# Designing a minibinder against YbeY

The target is the rRNA maturation RNase YbeY from Buchnera aphidicola.

Target sequence: MNLQLDLQIHTKILNNYIPIKKFFVKWISYIFRKKKNIFITIQIVKKSKIKKLNFLYRKIYKPTNILSFSYKNIIHYNYNYIGDLVICHEIVNREACKKKISLESYWASISIHGALHLLGYRHDNNSEFKKMRDIENKSLSKLGYIDFYL

Starting binder, an 81-residue minibinder: MSDLDLEGLSEEEKRFFKIARAIRSFTQLYAEYLMAGDEEKLEKLRKAFEKELKEEFKDYLSPEEIENVMNNFQPPEVKGI

Predicted starting complex, target first:
């Protein structure tokens, strides 16, 4: 597996936690472990930016913790992948605090959730939601994050 | 923004990452111009992308492959939590 991960930080908010690149590489590499060549960009953005994106693409007038952008890639699609994760660190950190979950574990769960969407997993009904959550919990356990279950 | 780390990759692997970078870069601009409602820039961007594929990737992509990339040049599918 060959991963090209581009971490872009588009915020000047200095008193908020953002994982270093090696954590994103760890989480993304695990989820994409059966793929051959992967190009993933992770953008860390302010609430105002992710709110605009959420409205533009999903027609939802509120900020969110993460958005997953899937690109159609017709060149060897089954083995190769391109995608973006856009994450609002302020929201993720606040949620981790509120849920009393460690920052690393919660960032892992959010990143894994977004990566599963990039792989085509959905939660449009209760069956799909449970299946995706079970995969998320199994992945977190395999990565050594044992301080919560979804 | 970051250069691709292509050291030690096969020619087919290098081909993928160069094309993938182009697809992503042009799709990002597409999203920006769509947000701005700028139809003229959207059309110019589409033409510039096709030109890039034909000129910079002609040794990597057949005319059929270029046509398929251009037929799938659209806003990304977006999912939330």
């Amino acid at each position: 597996m060959n991963l090209q991960l581009d971490l872009q930080i588009h915020t000047k908010i200095l008193n908020n936690y953002i994982p270093i690149k090696k954590f994103f590489v760890k989480w993304i590499s695990y989820i994409f472990r059966k793929k051959k060549n992967i190009f993933i960009t992770i953008q860390i953005v302010k609430k105002s930016k992710i709110k605009k994106l959420n409205f533009l693409y999903r027609k939802i007038y509120k900020p969110t913790n993460i958005l997953s952008f899937s690109y159609k890639n017709i060149i060897h699609y089954n083995y190769n992948y391109i995608g973006d994760l856009v994450i609002c660190h302020e929201i993720v950190n606040r949620e981790a605090c509120k849920k009393k979950i460690s920052l690393e574990s919660y960032w892992a769960s959010i990143s894994i959730h977004g990566a599963l969407h990039l792989l085509g997993y959905r939660h449009d009904n209760n069956s799909e939601f449970k299946k995706m959550r079970d995969i998320e919990n199994k992945s977190l356990s395999k990565l050594g994050y044992i301080d919560f279950y979804l | 923004m970051s250069d691709l780390d292509l050291e030690g990759l096969s020619e087919e692997e290098k081909r993928f990452f160069k094309i993938a970078r182009a697809i992503r870069s042009f799709t990002q601009l597409y999203a920006e111009y769509l947000m701005a409602g700028d139809e003229e820039k959207l059309e110019k961007l589409r033409k510039a992308f096709e030109k890039e594929l034909k000129e910079e990737f002609k040794d990597y992509l057949s005319p059929e492959e270029i046509e398929n990339v251009m037929n799938n040049f659209q806003p990304p599918e977006v999912k939330g939590i």

All structures and effects on binding are computed estimates, untested by experiment.

## The binder's C-terminal strand

By prediction, the Lys79Val candidate should bind more tightly than the starting design. Binder Lys79 pairs its backbone with target Ser68 and rests against target His117, but places a positive charge near target Arg122. Valine keeps both contacts and also packs against that arginine. Relief of charge repulsion is a likely explanation, and valine's branched side chain suits a strand. This candidate becomes the incumbent, the design against which the next changes are made and judged.

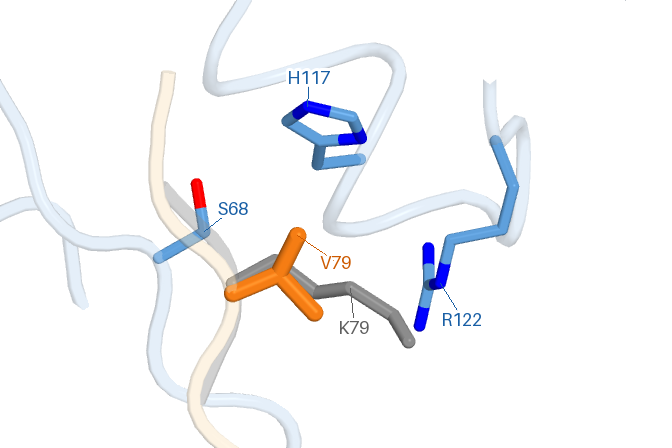
Lys79Val with target Ser68, His117 and Arg122; in close-ups the old side chain is gray, the new one orange and target residues blue. These views use one predicted model apiece and draw its polar contacts as dashes; the text follows the consensus of the predictions, so the two can differ.

## The first helix and its surroundings

Versus the incumbent, Leu9Ile + Ala20Tyr + Arg24His is predicted to be the weaker binder. Binder Arg24 forms a salt bridge with target Asp84 and hydrogen-bonds to target Thr41. The shorter, usually neutral histidine offers the aspartate only a hydrogen bond. Binder Ile9 loses leucine's contact with target Asn2, and binder Tyr20 retains target Phe39 but not Ile82. The pose shifts, and the lost salt bridge is just one possible cause.

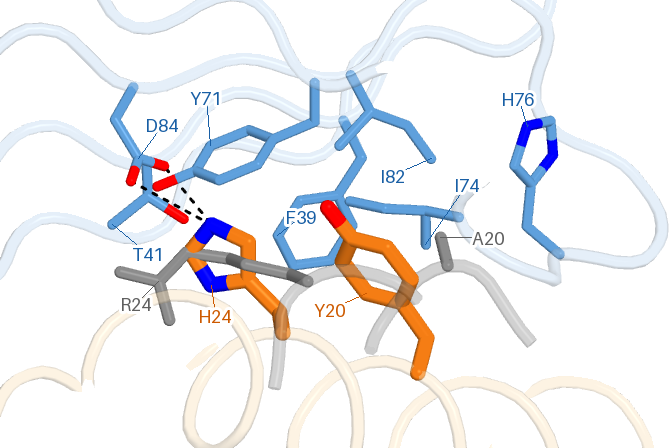
Arg24His and Ala20Tyr with target Phe39, Thr41, Tyr71, Ile82 and Asp84.

Glu12Asp appears neutral for predicted binding. Neither side chain makes lasting contact with the target in this pose, so shortening it while keeping its charge plausibly costs little. The incumbent keeps glutamate.

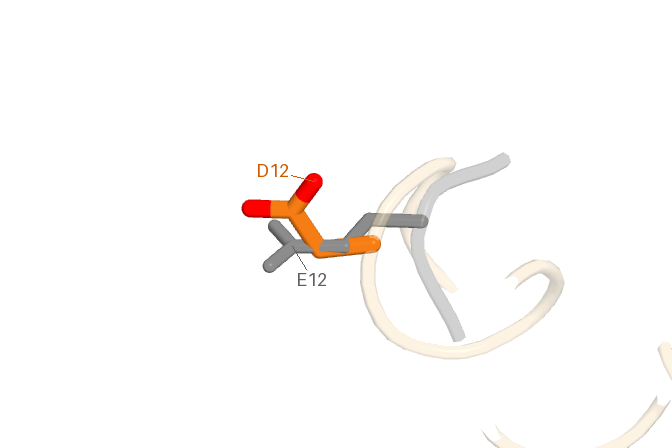
Glu12Asp, with no target residue close enough to be drawn.

The model suggests that Thr27Glu lowers affinity. Both residues lie against target Tyr71, but glutamate brings a charge to an aromatic contact, where shedding water may be costly. Farther away, binder Leu9 and Phe16 lose some packing, so the effect may not be purely local.

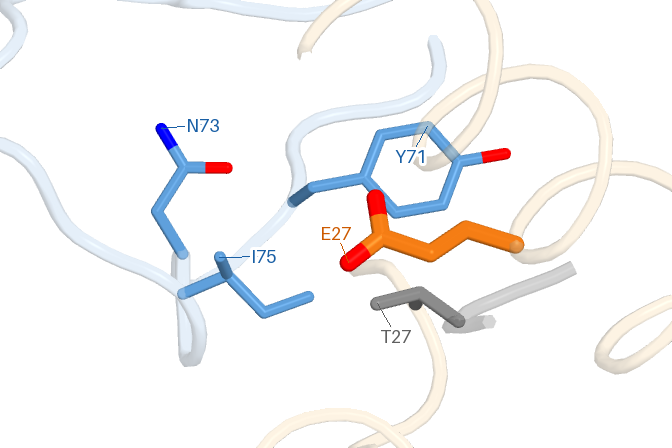
Thr27Glu with target Tyr71, Asn73 and Ile75.

The binder with Gln28His + Asn72Asp is predicted to underperform the incumbent. Binder Gln28 hydrogen-bonds to target Tyr71 and Asp84, whereas histidine here only grazes target Gln8. In the binder's third helix, Asp72 trades contact with target Asn73 for packing on Tyr71 and a hydrogen bond to the Lys72 backbone. Losing glutamine's bonds may matter, but the two changes cannot be judged separately.

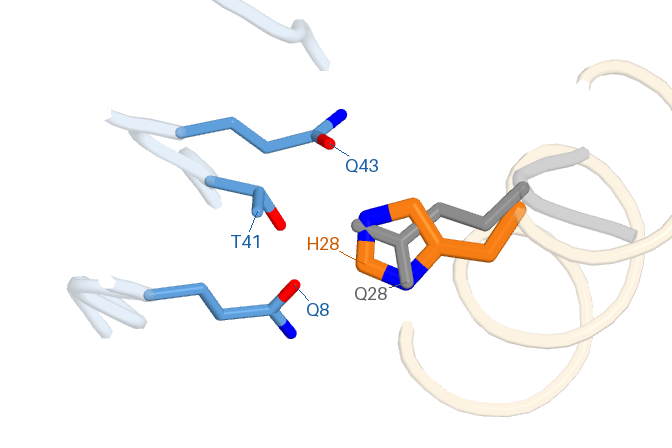
Gln28His with target Gln8, Thr41 and Gln43, the old binder superimposed on the new pose.

For Phe16Gln + Phe17Leu + Pro76Ser, the computed verdict is weakened binding. Binder Phe16 packs against target Asn37, Asn80 and Ile82, while binder Phe17 spans target Asn2, Gln4 and Asn37 through Phe39. In a shifted pose, glutamine reaches only target Tyr77, and leucine target Gln4 and Tyr79. Binder Ser76 hydrogen-bonds to target Ser70 but gives up proline's packing on target Tyr57, Phe69 and Tyr71. The new bonds apparently cannot replace so much nonpolar contact.

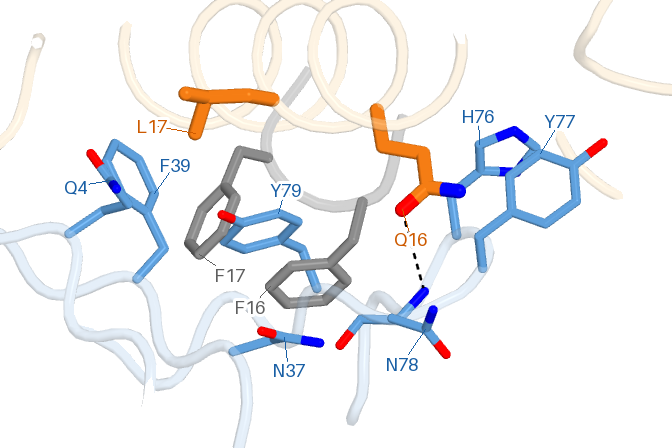
Phe17Leu and Phe16Gln with target Gln4, Asn37, Phe39, Tyr77 and Tyr79.

## The strand end and the helix face

The Phe73Val + Glu77Lys + Ile81Asp candidate is expected to bind less tightly than the incumbent. Binder Glu77 forms salt bridges with target Lys72 and Arg122. Lysine preserves the backbone pairing with target Ser70 but loses both bridges, a plausible penalty among positive neighbors. Binder Asp81 gains a bridge to target Arg58, where isoleucine made only light contacts nearby, and binder position 73 stays marginal. The pose also moves, obscuring each change's share.

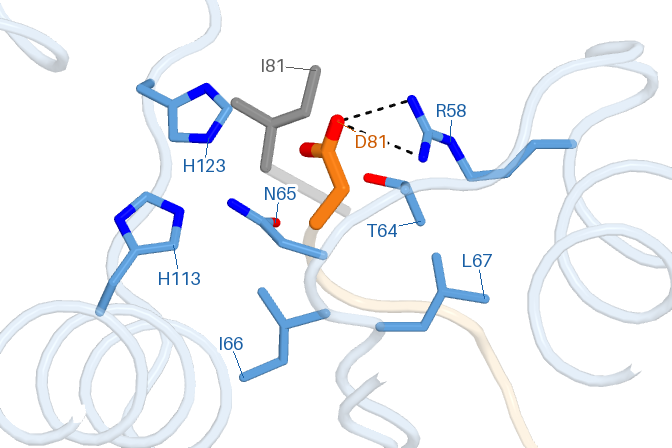
Ile81Asp with target Arg58, Asn65, His113 and His123.

Compared with the incumbent, Phe16Gly is predicted to bind more weakly. Removing the ring abolishes packing against target Asn37, Asn80 and Ile82, leaving only a glancing contact with target Tyr79. This single change supports a role for the phenylalanine, although glycine may also destabilize the helix.

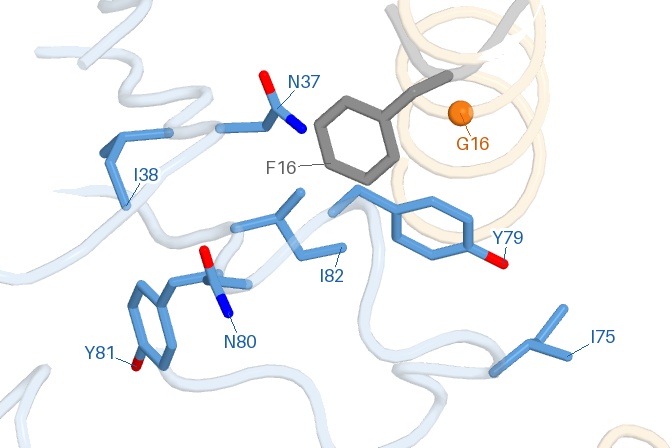
Phe16Gly with target Asn37, Tyr79, Asn80 and Ile82.

Arg24Phe seems to hurt predicted binding. The pose shifts, and the ring finds contacts that include target Leu53, Phe69 and Val86. It also lies against target Asp84, but can supply neither arginine's salt bridge there nor its hydrogen bond to target Thr41. As with histidine, the result suggests that the aspartate wants a positive partner.

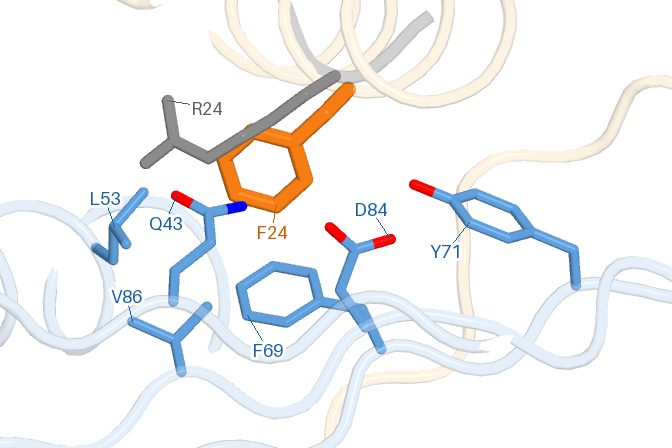
Arg24Phe with target Leu53, Phe69, Asp84 and Val86, the old binder superimposed on the new pose.

## The target's aromatic patch and the loop around His76

Modeling puts the affinity of Leu9Arg + Glu65Met + Pro76Lys below the incumbent's. Binder Lys76 runs along target Ser70, Tyr71 and Lys72 in a shifted pose, abandoning proline's contacts with target Tyr57 and Phe69. Like serine, it gains backbone bonding while losing aromatic neighbors. Binder Arg9 loses target Asn2 and only brushes Gln4, while binder Met65 just reaches target His76. Any of the three could contribute.

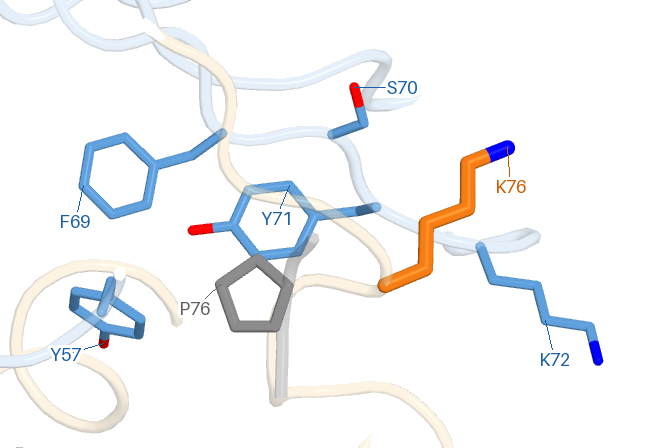
Pro76Lys with target Tyr57, Phe69, Ser70, Tyr71 and Lys72.

The binder with Tyr60Gln + Glu65Tyr + Val78Met is expected to fall far short of the incumbent. Binder Val78 sits among target Tyr57, Arg58, Leu67 and Phe69. Methionine, though longer, loses the leucine, perhaps because this site prefers a compact, branched shape. Binder position 60 has no persistent contact before or after, and binder Tyr65 only skims target Ile75 and His76. The pose shifts, and these local differences do not fully explain so large a drop.

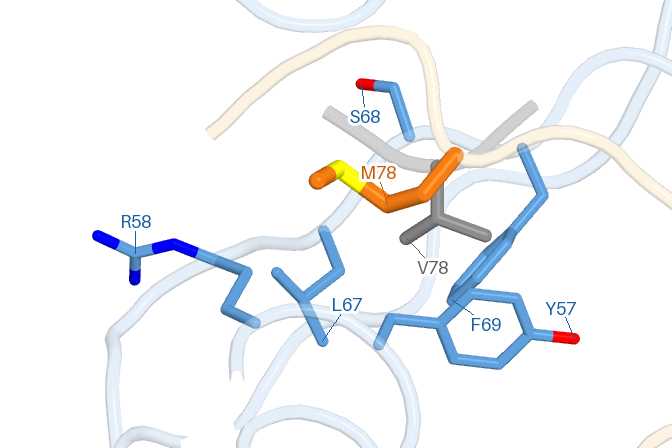
Val78Met with target Tyr57, Arg58, Leu67 and Phe69.

The computed call on Ile23Leu is weaker binding. In the binder's first helix, isoleucine packs against target Asn73 and Ile82, while leucine meets target Ile74 instead. The two side chains are equal in size and similarly nonpolar, so the position of the branch probably determines the fit.

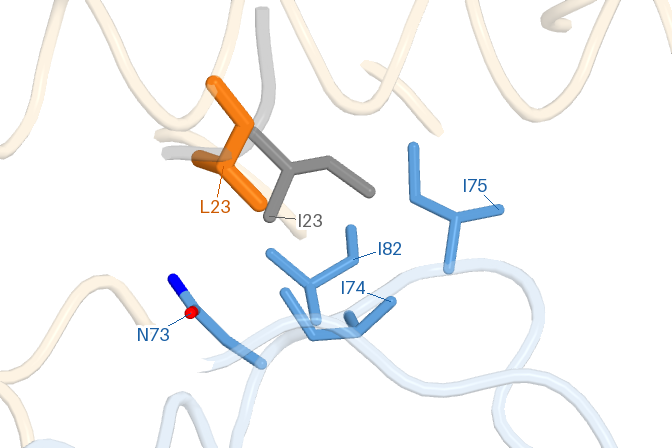
Ile23Leu with target Asn73, Ile74 and Ile82.

By prediction, the Phe16Met + Met35Ala + Glu65Met candidate should bind far less tightly than the incumbent. Binder Met35 packs against target Leu56 and Tyr57, whereas alanine only grazes target Leu56 and Lys59. As the pose shifts, binder Met16 exchanges phenylalanine's partners for target Phe39, His76 and Tyr79. Binder Met65 makes no lasting contact. Altering two hydrophobic supports along one helix may account for the large decline.

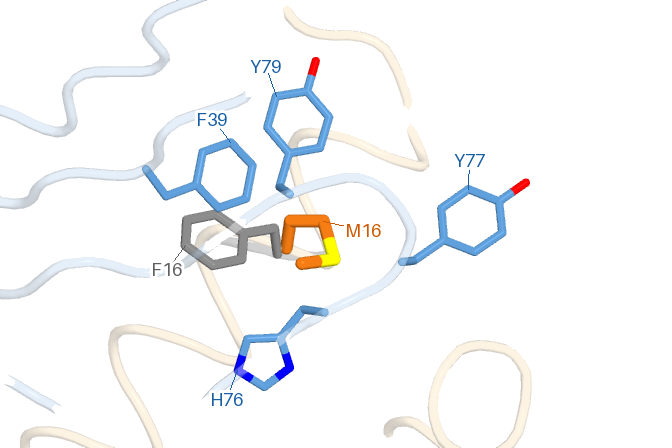
Phe16Met with target Phe39, His76, Tyr77 and Tyr79, the old binder superimposed on the new pose.

Versus the incumbent, Glu65Arg is modeled as the weaker binder. Arginine reaches target Tyr77, where glutamate had no stable partner, while binder Ile23 loses contact with target Asn73. These contacts offer no clear explanation, but they show that gaining a neighbor need not improve a design.

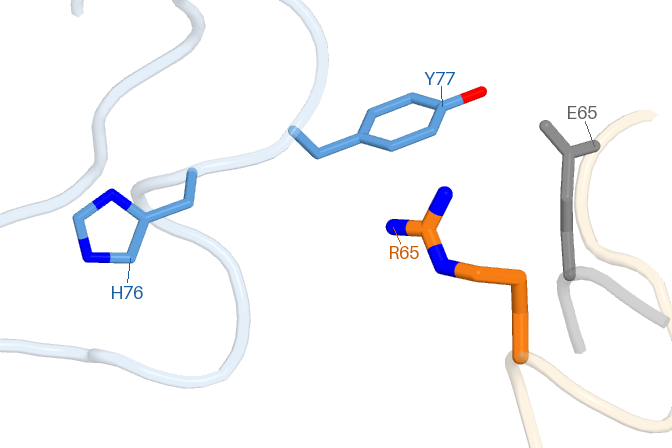
Glu65Arg with target His76 and Tyr77.

## The helix center and the binder's termini

Phe17Trp + Arg21His + Arg24Lys seems to help predicted binding. The pose shifts, and binder Trp17 keeps target Phe39 while packing against target Asp6 and Tyr81 in place of its other partners. Binder Lys24 retains the salt bridge to target Asp84, unlike histidine or phenylalanine, and hydrogen-bonds to target Tyr81. Binder His21 gives up packing on target Phe39 and makes only slight contacts. Engaging the tyrosine while preserving the charge pair may explain the gain, though no change is isolated. All three enter the new incumbent.

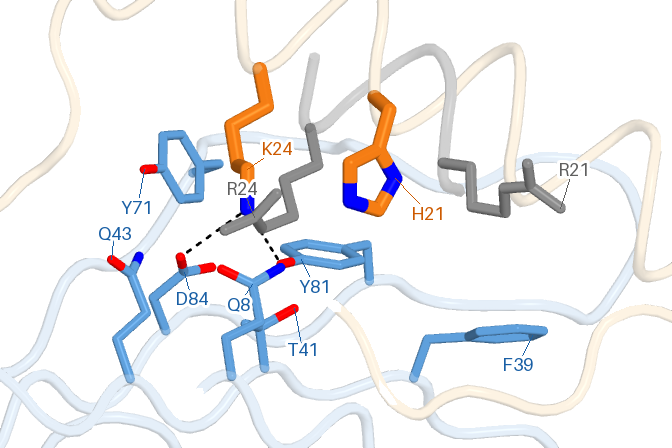
Arg24Lys and Arg21His with target Phe39, Thr41, Tyr71, Tyr81 and Asp84.

The model suggests that Asp3Asn + Val78Ala leaves affinity far lower. In the current pose, binder Asp3 forms a salt bridge with target Lys21 and hydrogen-bonds to target Asp6 and Leu7. Neutral asparagine loses these bonds, despite removing a like charge near the aspartate. Binder Ala78, like methionine earlier, loses target Leu67. Both ends of the binder give up contacts, and either or both could drive the drop.

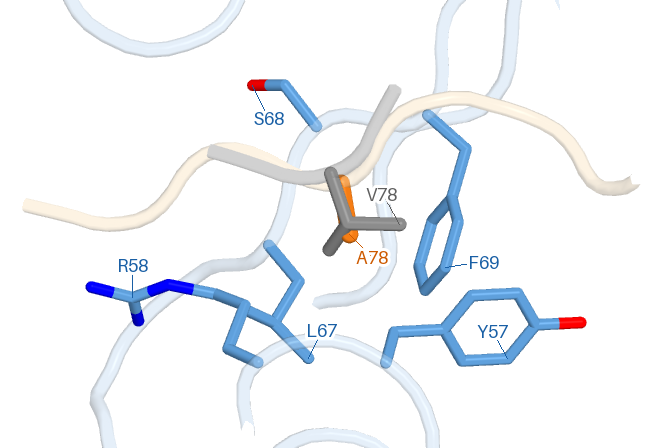
Val78Ala with target Tyr57, Arg58, Leu67 and Phe69.

The binder with His21Gln + Gln28His is predicted to outbind the incumbent. Binder position 21 remains peripheral, just brushing target Tyr81. Binder His28 keeps glutamine's hydrogen bond to target Tyr71, adds one to Tyr57, and packs against target Phe69 and Tyr71. These contacts make it the likelier contributor. The same histidine missed those rings when paired with Asn72Asp in the earlier background, so its value appears to depend on context. Both changes are carried forward.

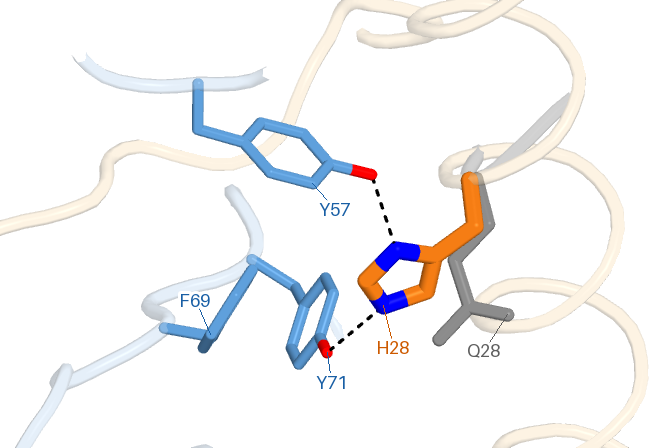
Gln28His with target Tyr57, Phe69 and Tyr71.

For Thr27Ser + Asn72Asp + Ile81Val, the computed verdict is essentially unchanged binding. Binder Ser27 loosens its contact with target Tyr71, binder Asp72 loses a hydrogen bond to target Asn73, and binder Val81 sits more lightly against target Asn65, Ile66 and His113. New packing by binder Ala20, Ile23 and Lys24 may compensate. The incumbent stays.

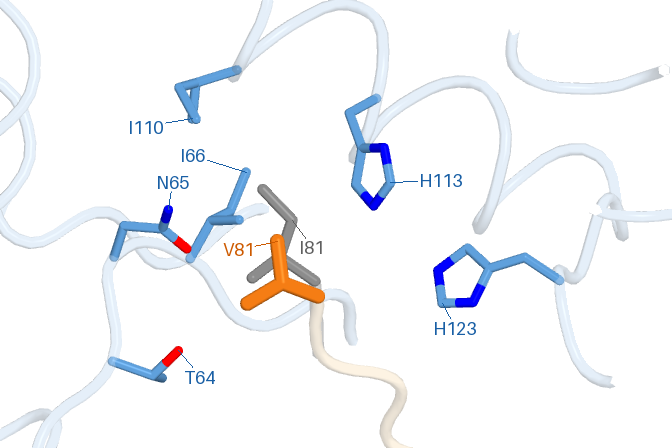
Ile81Val with target Asn65, Ile66, His113 and His123.

## The complete interface

The best design carries Phe17Trp + Arg21Gln + Arg24Lys + Gln28His + Lys79Val. It is predicted to bind far better than the starting design, with a confidently modeled interface.

Final binder: MSDLDLEGLSEEEKRFWKIAQAIKSFTHLYAEYLMAGDEEKLEKLRKAFEKELKEEFKDYLSPEEIENVMNNFQPPEVVGI

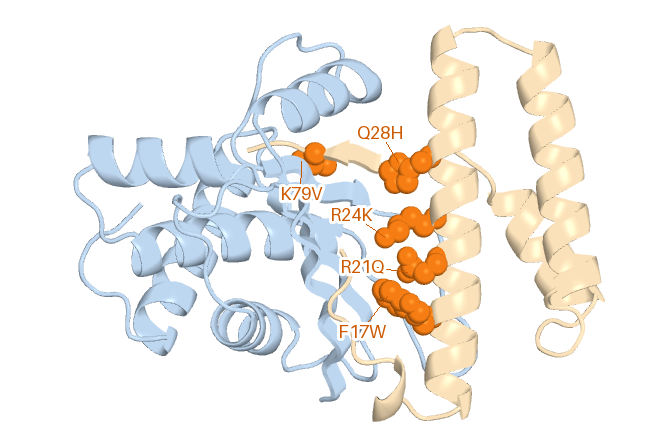
The final complex, with the target pale blue, the binder pale orange and side chains that differ from the start shown as orange spheres.

The predictions favor a binder that lays a helix across YbeY's aromatic residues and pairs a strand with target Ser68 and Ser70. On the helix, they favor large aromatics at binder positions 16 and 17, against target Phe39 and Tyr81, and isoleucine at 23. Position 24 wants a positive charge for target Asp84, and position 27 a small, uncharged side chain. In the final pose, binder His28 engages target Tyr57 and Tyr71, and binder Met35 covers target Leu56.

Around the strand, the models favor binder Pro76 against the aromatic patch, Glu77 and uncharged Val79 beside target Arg122, and Val78 reaching target Leu67. At the other end, binder Asp3 pairs with target Lys21. Support for several of these choices comes only from combined changes.

The predictions argue against placing positive charge near target Arg122, leaving target Asp84 without its salt bridge, stripping the helix of hydrophobic side chains, and assuming that one nonpolar shape can stand in for another.